# Editing a minibinder against a RidA family protein

Let's begin with the surface the binder covered on a RidA family protein from Oscillospiraceae. It was a stretch of helices and flanking loops, where hydrophobic side chains lay among charged and polar ones.

The target sequence: MKELVVSKNVFVTDDFSQAMKVGDLLYLSGITARNEKGEILEKDFEAQTVRIFKNIESILKEAGAVLDDVIKFTVYLKDINNLGKFRELRNQFFSAPRPPSTAVEVTGLVPGAIVEVEVIVDCGKR

The starting minibinder, 87 residues long: SEEEIEKLIEEAEKLGLLALVRNGKAFVLFHFENIDDKEERKRIIERFEEEVKGLKVKSVDPEGRTVLFVLPAESLESFVDLKREVN

The predicted pose of the binder on its target:
Amino acid sequence: MKELVVSKNVFVTDDFSQAMKVGDLLYLSGITARNEKGEILEKDFEAQTVRIFKNIESILKEAGAVLDDVIKFTVYLKDINNLGKFRELRNQFFSAPRPPSTAVEVTGLVPGAIVEVEVIVDCGKR
Amino acid sequence: SEEEIEKLIEEAEKLGLLALVRNGKAFVLFHFENIDDKEERKRIIERFEEEVKGLKVKSVDPEGRTVLFVLPAESLESFVDLKREVN
């Protein structure tokens, strides 16, 4: 029924799961640019965004899914003016038509994070 | 081939890089772990720009310790070869 999905290449903690699969749908936690040690080494928006996409890809791989299986984005930005940069990068990794997306500006994220991305994935057979 | 690209990504990750390939482009995150001199880091970044065909520096953090490179996927092998030399 419910099934945990864990990538050892992504930060592991007992405070929350990386992802949970329910039927064909995979729900990811909000993903920041943490490396597997939980550190955020990249200081700039574009680098954090690429690491987030790699973290997401790593988790999806454990569920037999790929980036184009994402069906919903929720994007949390420390600075809404980075939305254009986010979309530009996202469009290089995700094929049209792109899934529904929400983007908001937030007062705070975990220390060092300037962007966080939450996705829902359809793991059904393609 | 897709299999060759996956093997190169695995090799890059063994060298401490992070690589993500999509639509013929490679996005490579490079972190300087052991070089404290900022000018030496700059010279290494410049060497990558000079020696890896089609490579562009997409971003560098203010201290020059983390670099996002973008390059044609076909240049990923020479990127990895150069990383081994400067390691």
């Amino acid at each position: 029924m419910k099934e945990l999905v864990v990538s050892k290449n992504v930060f592991v903690t007992d405070d929350f799961s990386q992802a949970m699969k329910v039927g064909d749908l995979l729900y990811l936690s909000g993903i920041t640019a943490r490396n597997e040690k939980g550190e955020i080494l990249e200081k700039d928006f574009e680098a954090q965004t690429v690491r987030i996409f790699k973290n997401i890809e790593s988790i999806l791989k454990e569920a037999g899914a790929v980036l184009d299986d994402v069906i919903k984005f929720t994007v949390y930005l420390k600075d809404i003016n980075n939305l254009g940069k986010f979309r530009e990068l996202r469009n290089q990794f995700f094929s049209a038509p792109r899934p529904p997306s929400t983007a908001v500006e937030v007062t705070g994220l975990v220390p060092g994070a300037i962007v966080e991305v939450e996705v829902i994935v359809d793991c059904g057979k393609r | 081939s897709e299999e060759e690209i996956e093997k190169l990504i695995e090799e890059a990750e063994k060298l401490g890089l992070l690589a993500l390939v999509r639509n013929g482009k490679a996005f490579v995150l490079f972190h300087f772990e052991n070089i404290d001199d900022k000018e030496e880091r700059k010279r290494i970044i410049e060497r990558f720009e000079e020696e890896v065909k089609g490579l562009k520096v997409k971003s560098v953090d203010p201290e020059g310790r983390t670099v996002l490179f973008v390059l044609p996927a076909e240049s990923l092998e020479s990127f990895v070869d150069l990383k081994r030399e400067v390691n």

All the structures and binding changes here were computed from predicted interfaces, not measured.

The binder laid a four-stranded sheet across this surface. Its L20, F27, L29 and L68 met the target's helices around A47, V50 and F93, while its H31, S59, D61 and T66 faced the target loop from L41 to D44. Two salt bridges joined binder E13 to target K54 and binder R22 to target D68. Each design was built on the current lead and compared with it, beginning with the starting sequence.

## S59K and P62T

Predicted binding under S59K and P62T was impaired. On strand 3, S59 had hydrogen-bonded to target D44. Lysine traded that bond for a salt bridge with target E46, but also approached the target's positive K85. The loop edit P62T gave up only a glancing contact with target K43. Charge repulsion or the loss of proline's rigidity may have outweighed the new bridge.

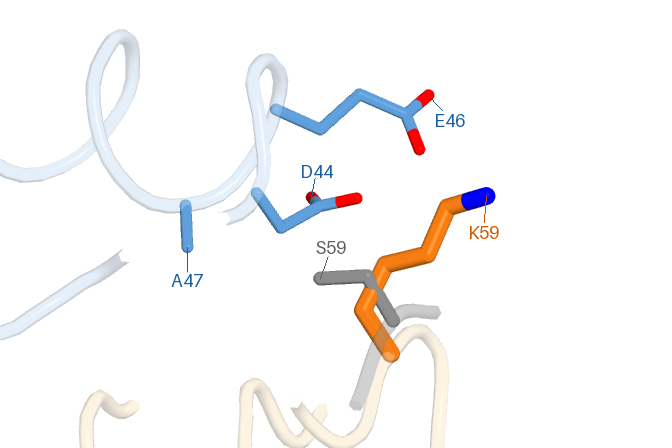
S59K beside target D44, E46 and A47, with the old side chain gray, the new one orange and target residues blue. Only one of the repeated predictions is pictured each time, with dashes for its possible hydrogen bonds; the text follows the consensus of the predictions, so the two can differ.

## T66K

T66K appeared highly detrimental to modelled binding. On strand 4, threonine had rested against target E42. Lysine lay against target L41 instead, while binder H31 lost L41 and binder L68 lost target A47. A positive charge might seem a natural partner for this acidic loop, but no salt bridge formed, and the long side chain may have unsettled its neighbours.

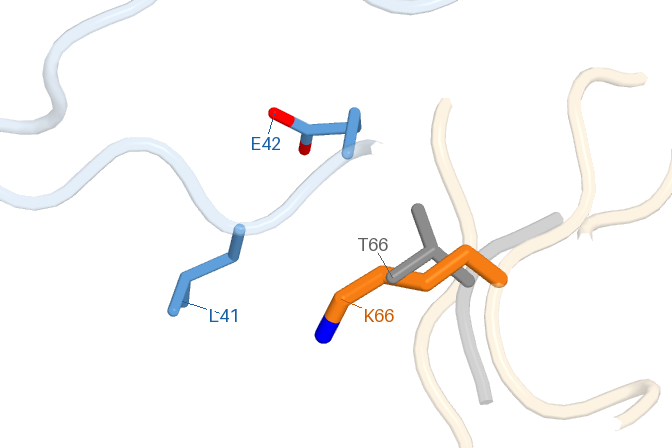
T66K with target L41 and E42.

## A19D, H31I and T66R

Next came A19D, H31I and T66R, which seemed to hurt predicted binding badly. The original residues, on strands 1, 2 and 4, had contacted target K54, L41 and E42, respectively. This variant could not be placed reliably on the target, so there were no trustworthy new contacts to explain the loss.

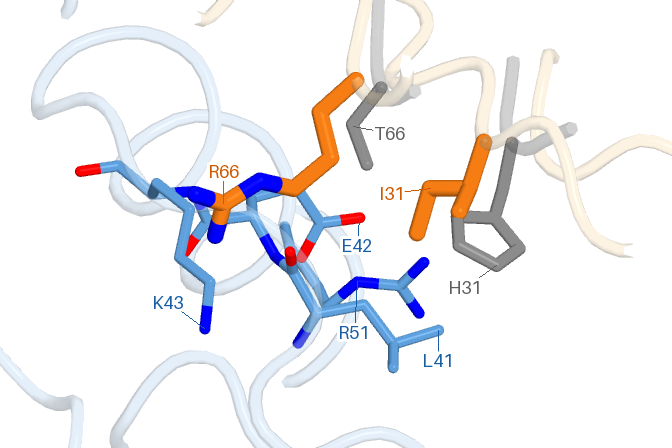
H31I and T66R laid onto the current lead's pose, near target L41, E42, K43 and R51.

## A19W, L20T and K58H

Our model estimated that A19W, L20T and K58H greatly diminished binding. On strand 1, L20 had touched target F53, K54 and F93, and the smaller, more polar threonine kept only F93. Target K54 also lost its backbone hydrogen bond with binder position 19 and its salt bridge with binder E13. H58 still met target E46, so the damage plausibly centred on K54.

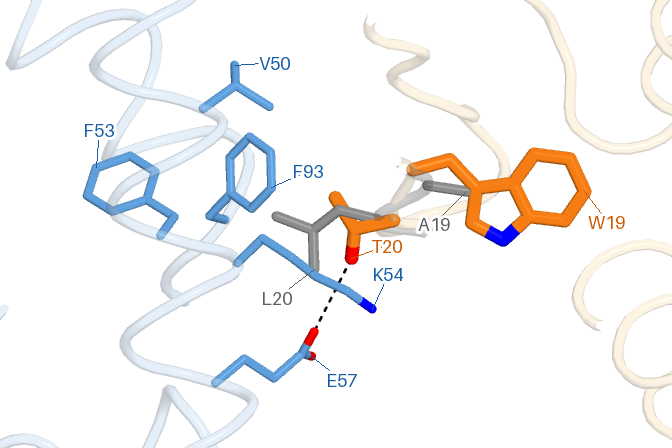
L20T and A19W with target V50, F53, K54, E57 and F93.

## H31E and T66V

With H31E and T66V, computed binding was weakened. The binder's packing against target L41 and E42 faded to marginal contact. Glutamate brought negative charge toward an acidic loop and valine removed a hydroxyl, and either could have contributed.

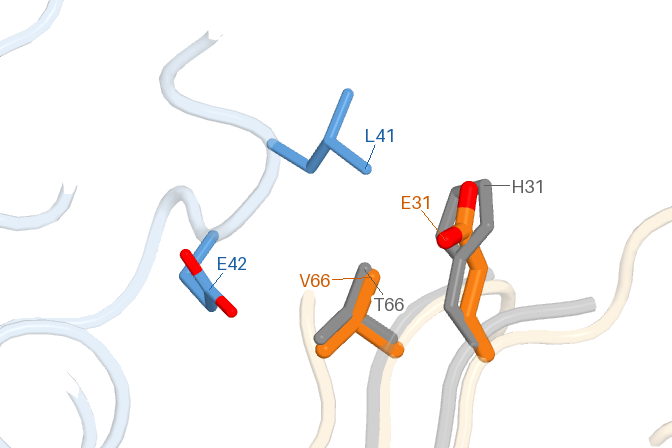
H31E and T66V facing target L41 and E42.

## N23K

N23K appeared inconsequential for predicted binding. In the binder loop between strands 1 and 2, asparagine had only grazed target Q92. Lysine settled against Q92 and hydrogen-bonded to the backbone of target N91, but its nearness to the target's positive R98 may have cancelled the gain. The edit was not kept.

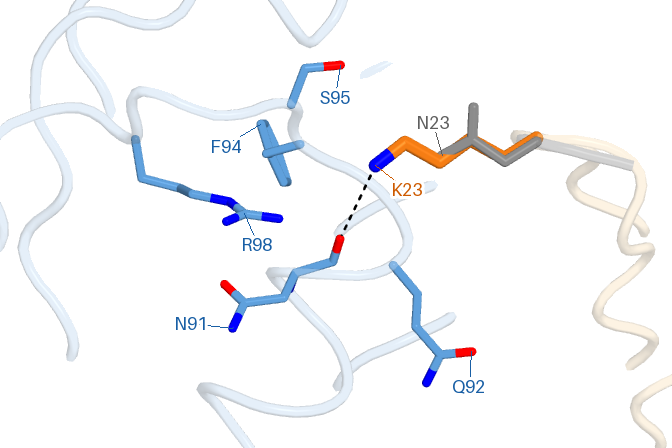
N23K among target N91, Q92, F94, S95 and R98.

## N23Q and L29M

The pair N23Q and L29M seemed binding-neutral in the model. Glutamine made fuller contact with target Q92. On strand 2, methionine kept leucine's contacts with target E42 and A47 and exchanged R51 for V50, while binder L68 lost A47. It looked like an even trade, and the current lead stayed.

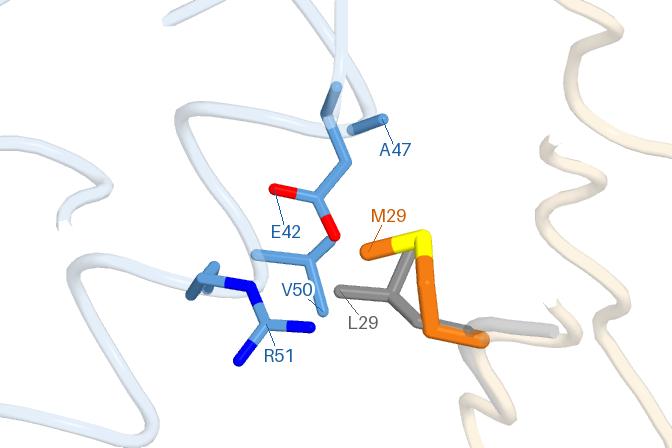
L29M with target E42, A47, V50 and R51.

## A19M and L29P

The model estimated that A19M and L29P reduced binding. M19 retained the backbone hydrogen bond to target K54. Proline reached target V50 but gave up A47 and R51, and binder K25 lost its hydrogen bond to target Q92. Proline lacks the amide hydrogen used in strand pairing, so it may have distorted the sheet, despite new contacts from binder S59 and T66.

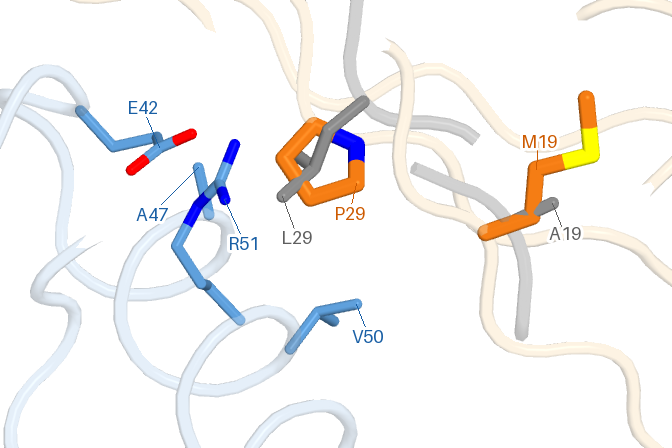
L29P and A19M, shown with target E42, A47, V50 and R51.

## H31S

Predicted binding under H31S was preserved. Serine let go of target L41 and merely brushed E42, while binder S59 picked up target E46. The histidine's contact therefore seemed dispensable, though the edit was not carried forward.

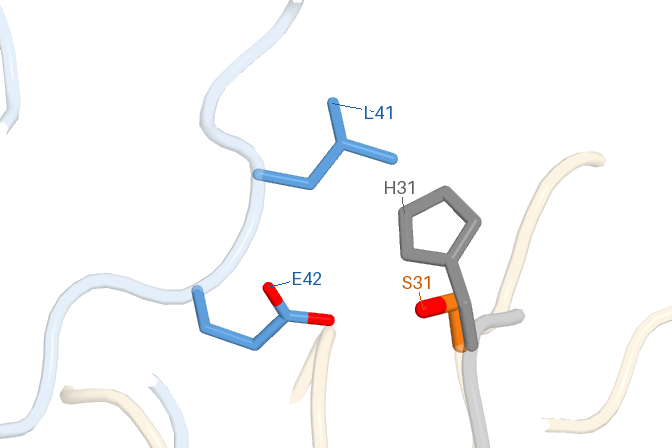
H31S beside target L41 and E42.

## A19W and F27A

A19W with F27A appeared severely detrimental to computed binding. On strand 2, F27 had spanned target V50, Q92 and F93. Alanine no longer reached Q92, and binder K25 lost its bond there too. W19 kept the backbone bond to target K54, but binder E13 and L20 lost their hold on that lysine. Removing one ring and adding another could both have been costly.

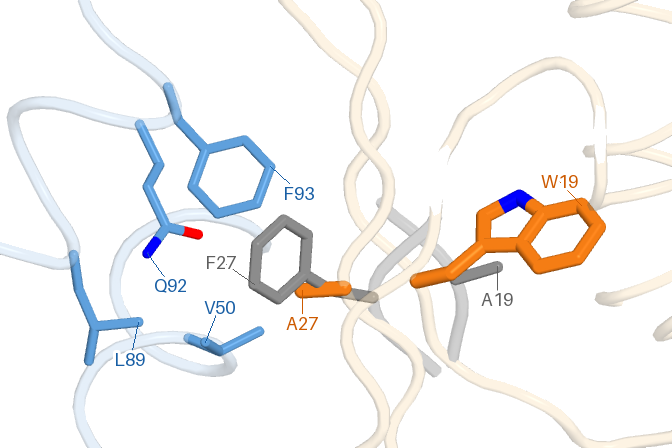
F27A and A19W with target V50, L89, Q92 and F93.

## L29E and T66R

On to L29E and T66R, which were predicted to hurt binding sharply. Glutamate abandoned leucine's packing and put a negative charge near target E42 and D44, a likely source of repulsion. Arginine hydrogen-bonded to the backbone of target L41, but binder H31 and L68 lost contacts, much as they had with T66K.

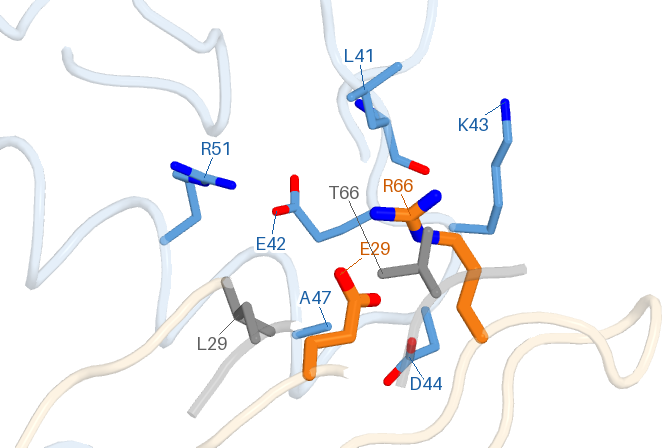
L29E and T66R near target L41, E42, K43, D44, A47 and R51.

## R22E and F27L

Our model estimated a large drop in binding for R22E and F27L. On strand 1, R22 had paired with target D68 and hydrogen-bonded to the backbone of target F93. Glutamate did neither, and it sat near the target's negative E57. L27 kept target V50 and F93 but lost Q92. Both the reversed charge and the smaller side chain were plausible causes.

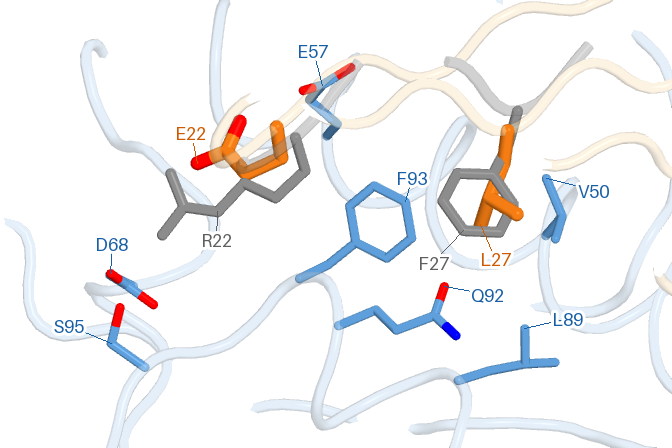
F27L and R22E with target V50, E57, D68, Q92 and F93.

## R22F and F27I

Modelled binding under R22F and F27I was greatly impaired. F22 lay against target L67, D68 and F93, without arginine's salt bridge or hydrogen bond. I27 touched the same residues as phenylalanine had, yet binder K25, L29 and H31 each lost a contact. Hydrophobic packing apparently did not make up the difference, even with a new salt bridge from binder E6 to target K61.

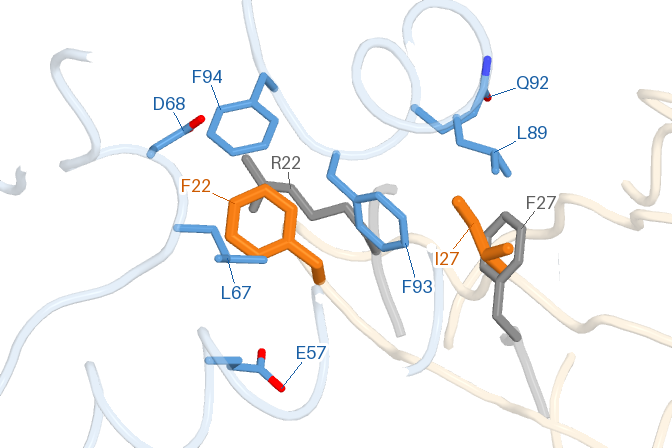
R22F and F27I with target L67, D68, Q92 and F93.

## T66N

T66N appeared to make little difference to predicted binding. Asparagine kept the contact with target E42, added one with L41 and hydrogen-bonded to that leucine's backbone. A compact, neutral, polar residue seemed to suit this spot, but the extra contacts brought no clear gain, and the starting sequence remained the current lead.

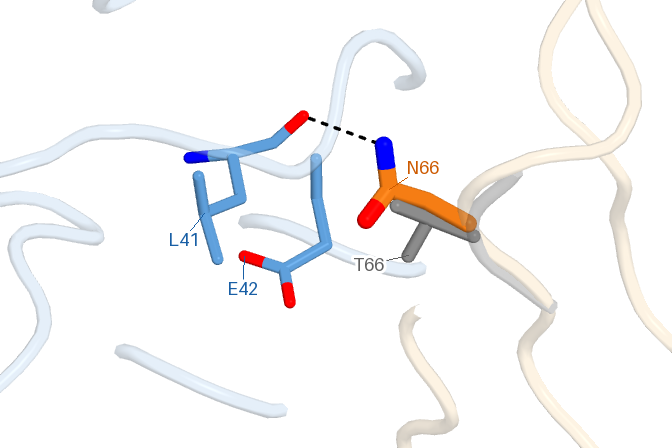
T66N beside target L41 and E42.

## R22K and L29F

Then came R22K and L29F, which seemed to hurt computed binding severely. Lysine preserved the salt bridge with target D68 but not the bond to the F93 backbone. Phenylalanine exchanged target E42 and A47 for V50, and binder K25 and F27 both lost target Q92. Charge and hydrophobicity were conserved, which suggested that shape mattered at one or both positions.

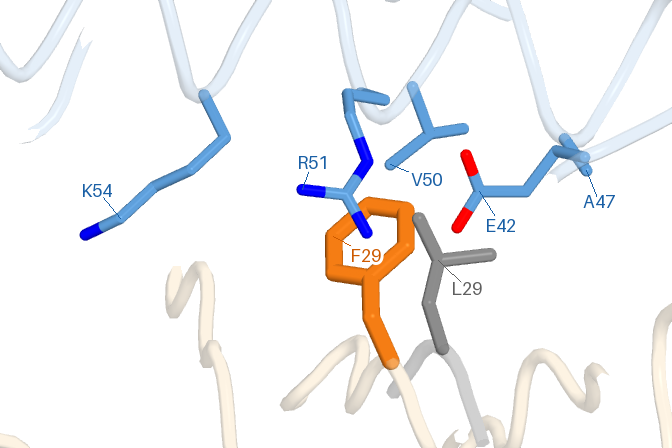
L29F with target E42, A47, V50, R51 and K54.

## V60A

Our model estimated that V60A boosted binding, and this design became the current lead. On strand 3, valine and alanine alike only skimmed target D44, so direct contact did not explain the gain. Elsewhere, binder S59 met target E46, and binder E6 formed a salt bridge with target K61. The smaller residue may have let the binder settle differently, though both contacts had also appeared in losing designs.

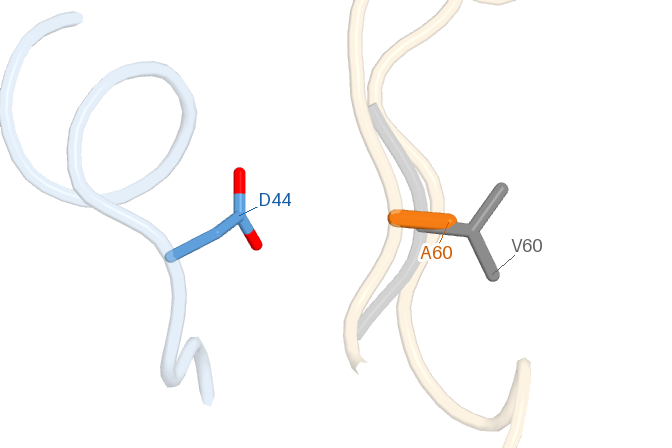
V60A near target D44.

## N23K, revisited

With N23K added to the V60A design, predicted binding was essentially unchanged. Lysine again replaced a faint touch on target Q92 with packing and a bond to the N91 backbone, and again came close to target R98. The current lead kept its asparagine.

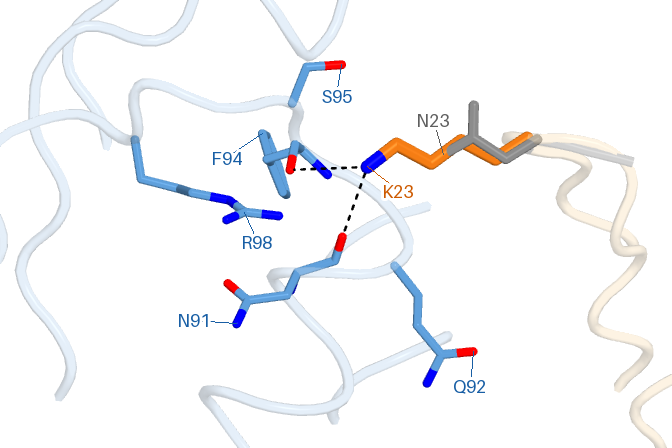
N23K with target N91, Q92, F94, S95 and R98.

## L20I and F27W

L20I with F27W appeared beneficial to modelled binding, and both joined V60A in the current lead. Isoleucine held on to target K54 and F93 while exchanging F53 for E57. Tryptophan retained target V50, Q92 and F93 and also reached L89. The larger ring may have covered this mostly hydrophobic patch more fully, but neither edit was tried alone.

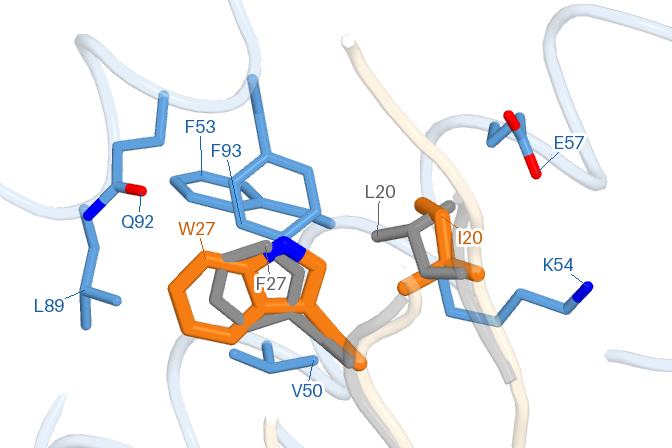
L20I and F27W with target V50, F53, K54, E57, L89, Q92 and F93.

## N23K, L29I and L55A

Together, N23K, L29I and L55A seemed to help predicted binding, and all three were kept. In the current lead, N23 had been hydrogen-bonding to the backbone of target Q92. Lysine instead bonded to the backbones of target N91 and F94 and leaned on Q92, still near R98. I29 preserved leucine's contacts with target E42, A47 and R51, and its branched shape may have suited the strand. Binder loop position 55 had no lasting target contact before or after. Since N23K alone had twice been neutral in earlier backgrounds, the gain could not be assigned to any one edit.

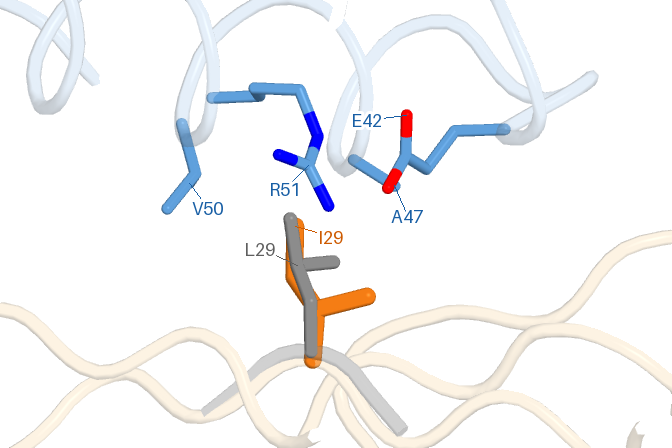
L29I with target E42, A47, V50 and R51.

## V60A, L20I, F27W, N23K, L29I and L55A together

That design was the best overall, and with these six edits it was predicted to bind far better than the starting minibinder.

Its sequence: SEEEIEKLIEEAEKLGLLAIVRKGKAWVIFHFENIDDKEERKRIIERFEEEVKGAKVKSADPEGRTVLFVLPAESLESFVDLKREVN

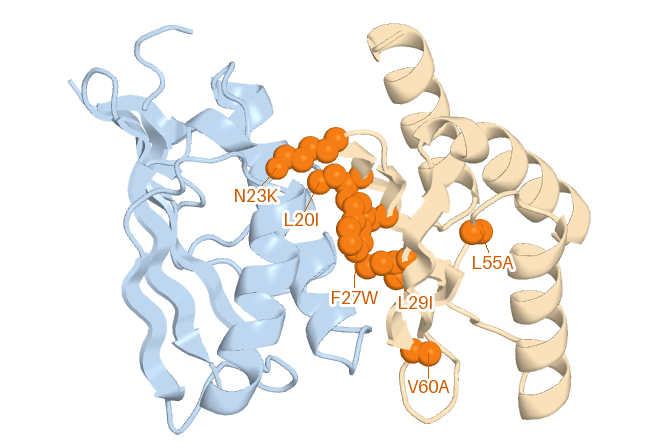
The whole final complex, with the target pale blue, the binder pale orange and the side chains that differ from the start as orange spheres.

So what did this target want from a binder? At the centre, the predictions favored a hydrophobic sheet face over target A47, V50, L89 and F93. The best version had a large aromatic at binder position 27, isoleucines at 20 and 29, and the unedited L68. Designs with a non-aromatic residue at 27, threonine at 20, or proline, glutamate or phenylalanine at 29 fared worse, always in the company of other edits.

Around that centre, the predictions favored arginine at binder position 22, which engaged both target D68 and the F93 backbone, along with intact bonds from binder E13 and A19 to target K54 and from binder K25 to target Q92. Alanine was preferred to valine at binder position 60, while lysine at 23 and alanine at 55 were part of a gain only in combination. Facing the target's acidic loop, the predictions favored keeping small polar residues, with serine at binder position 59 and threonine or asparagine at 66, and avoiding long, positive side chains, however complementary their charge looked.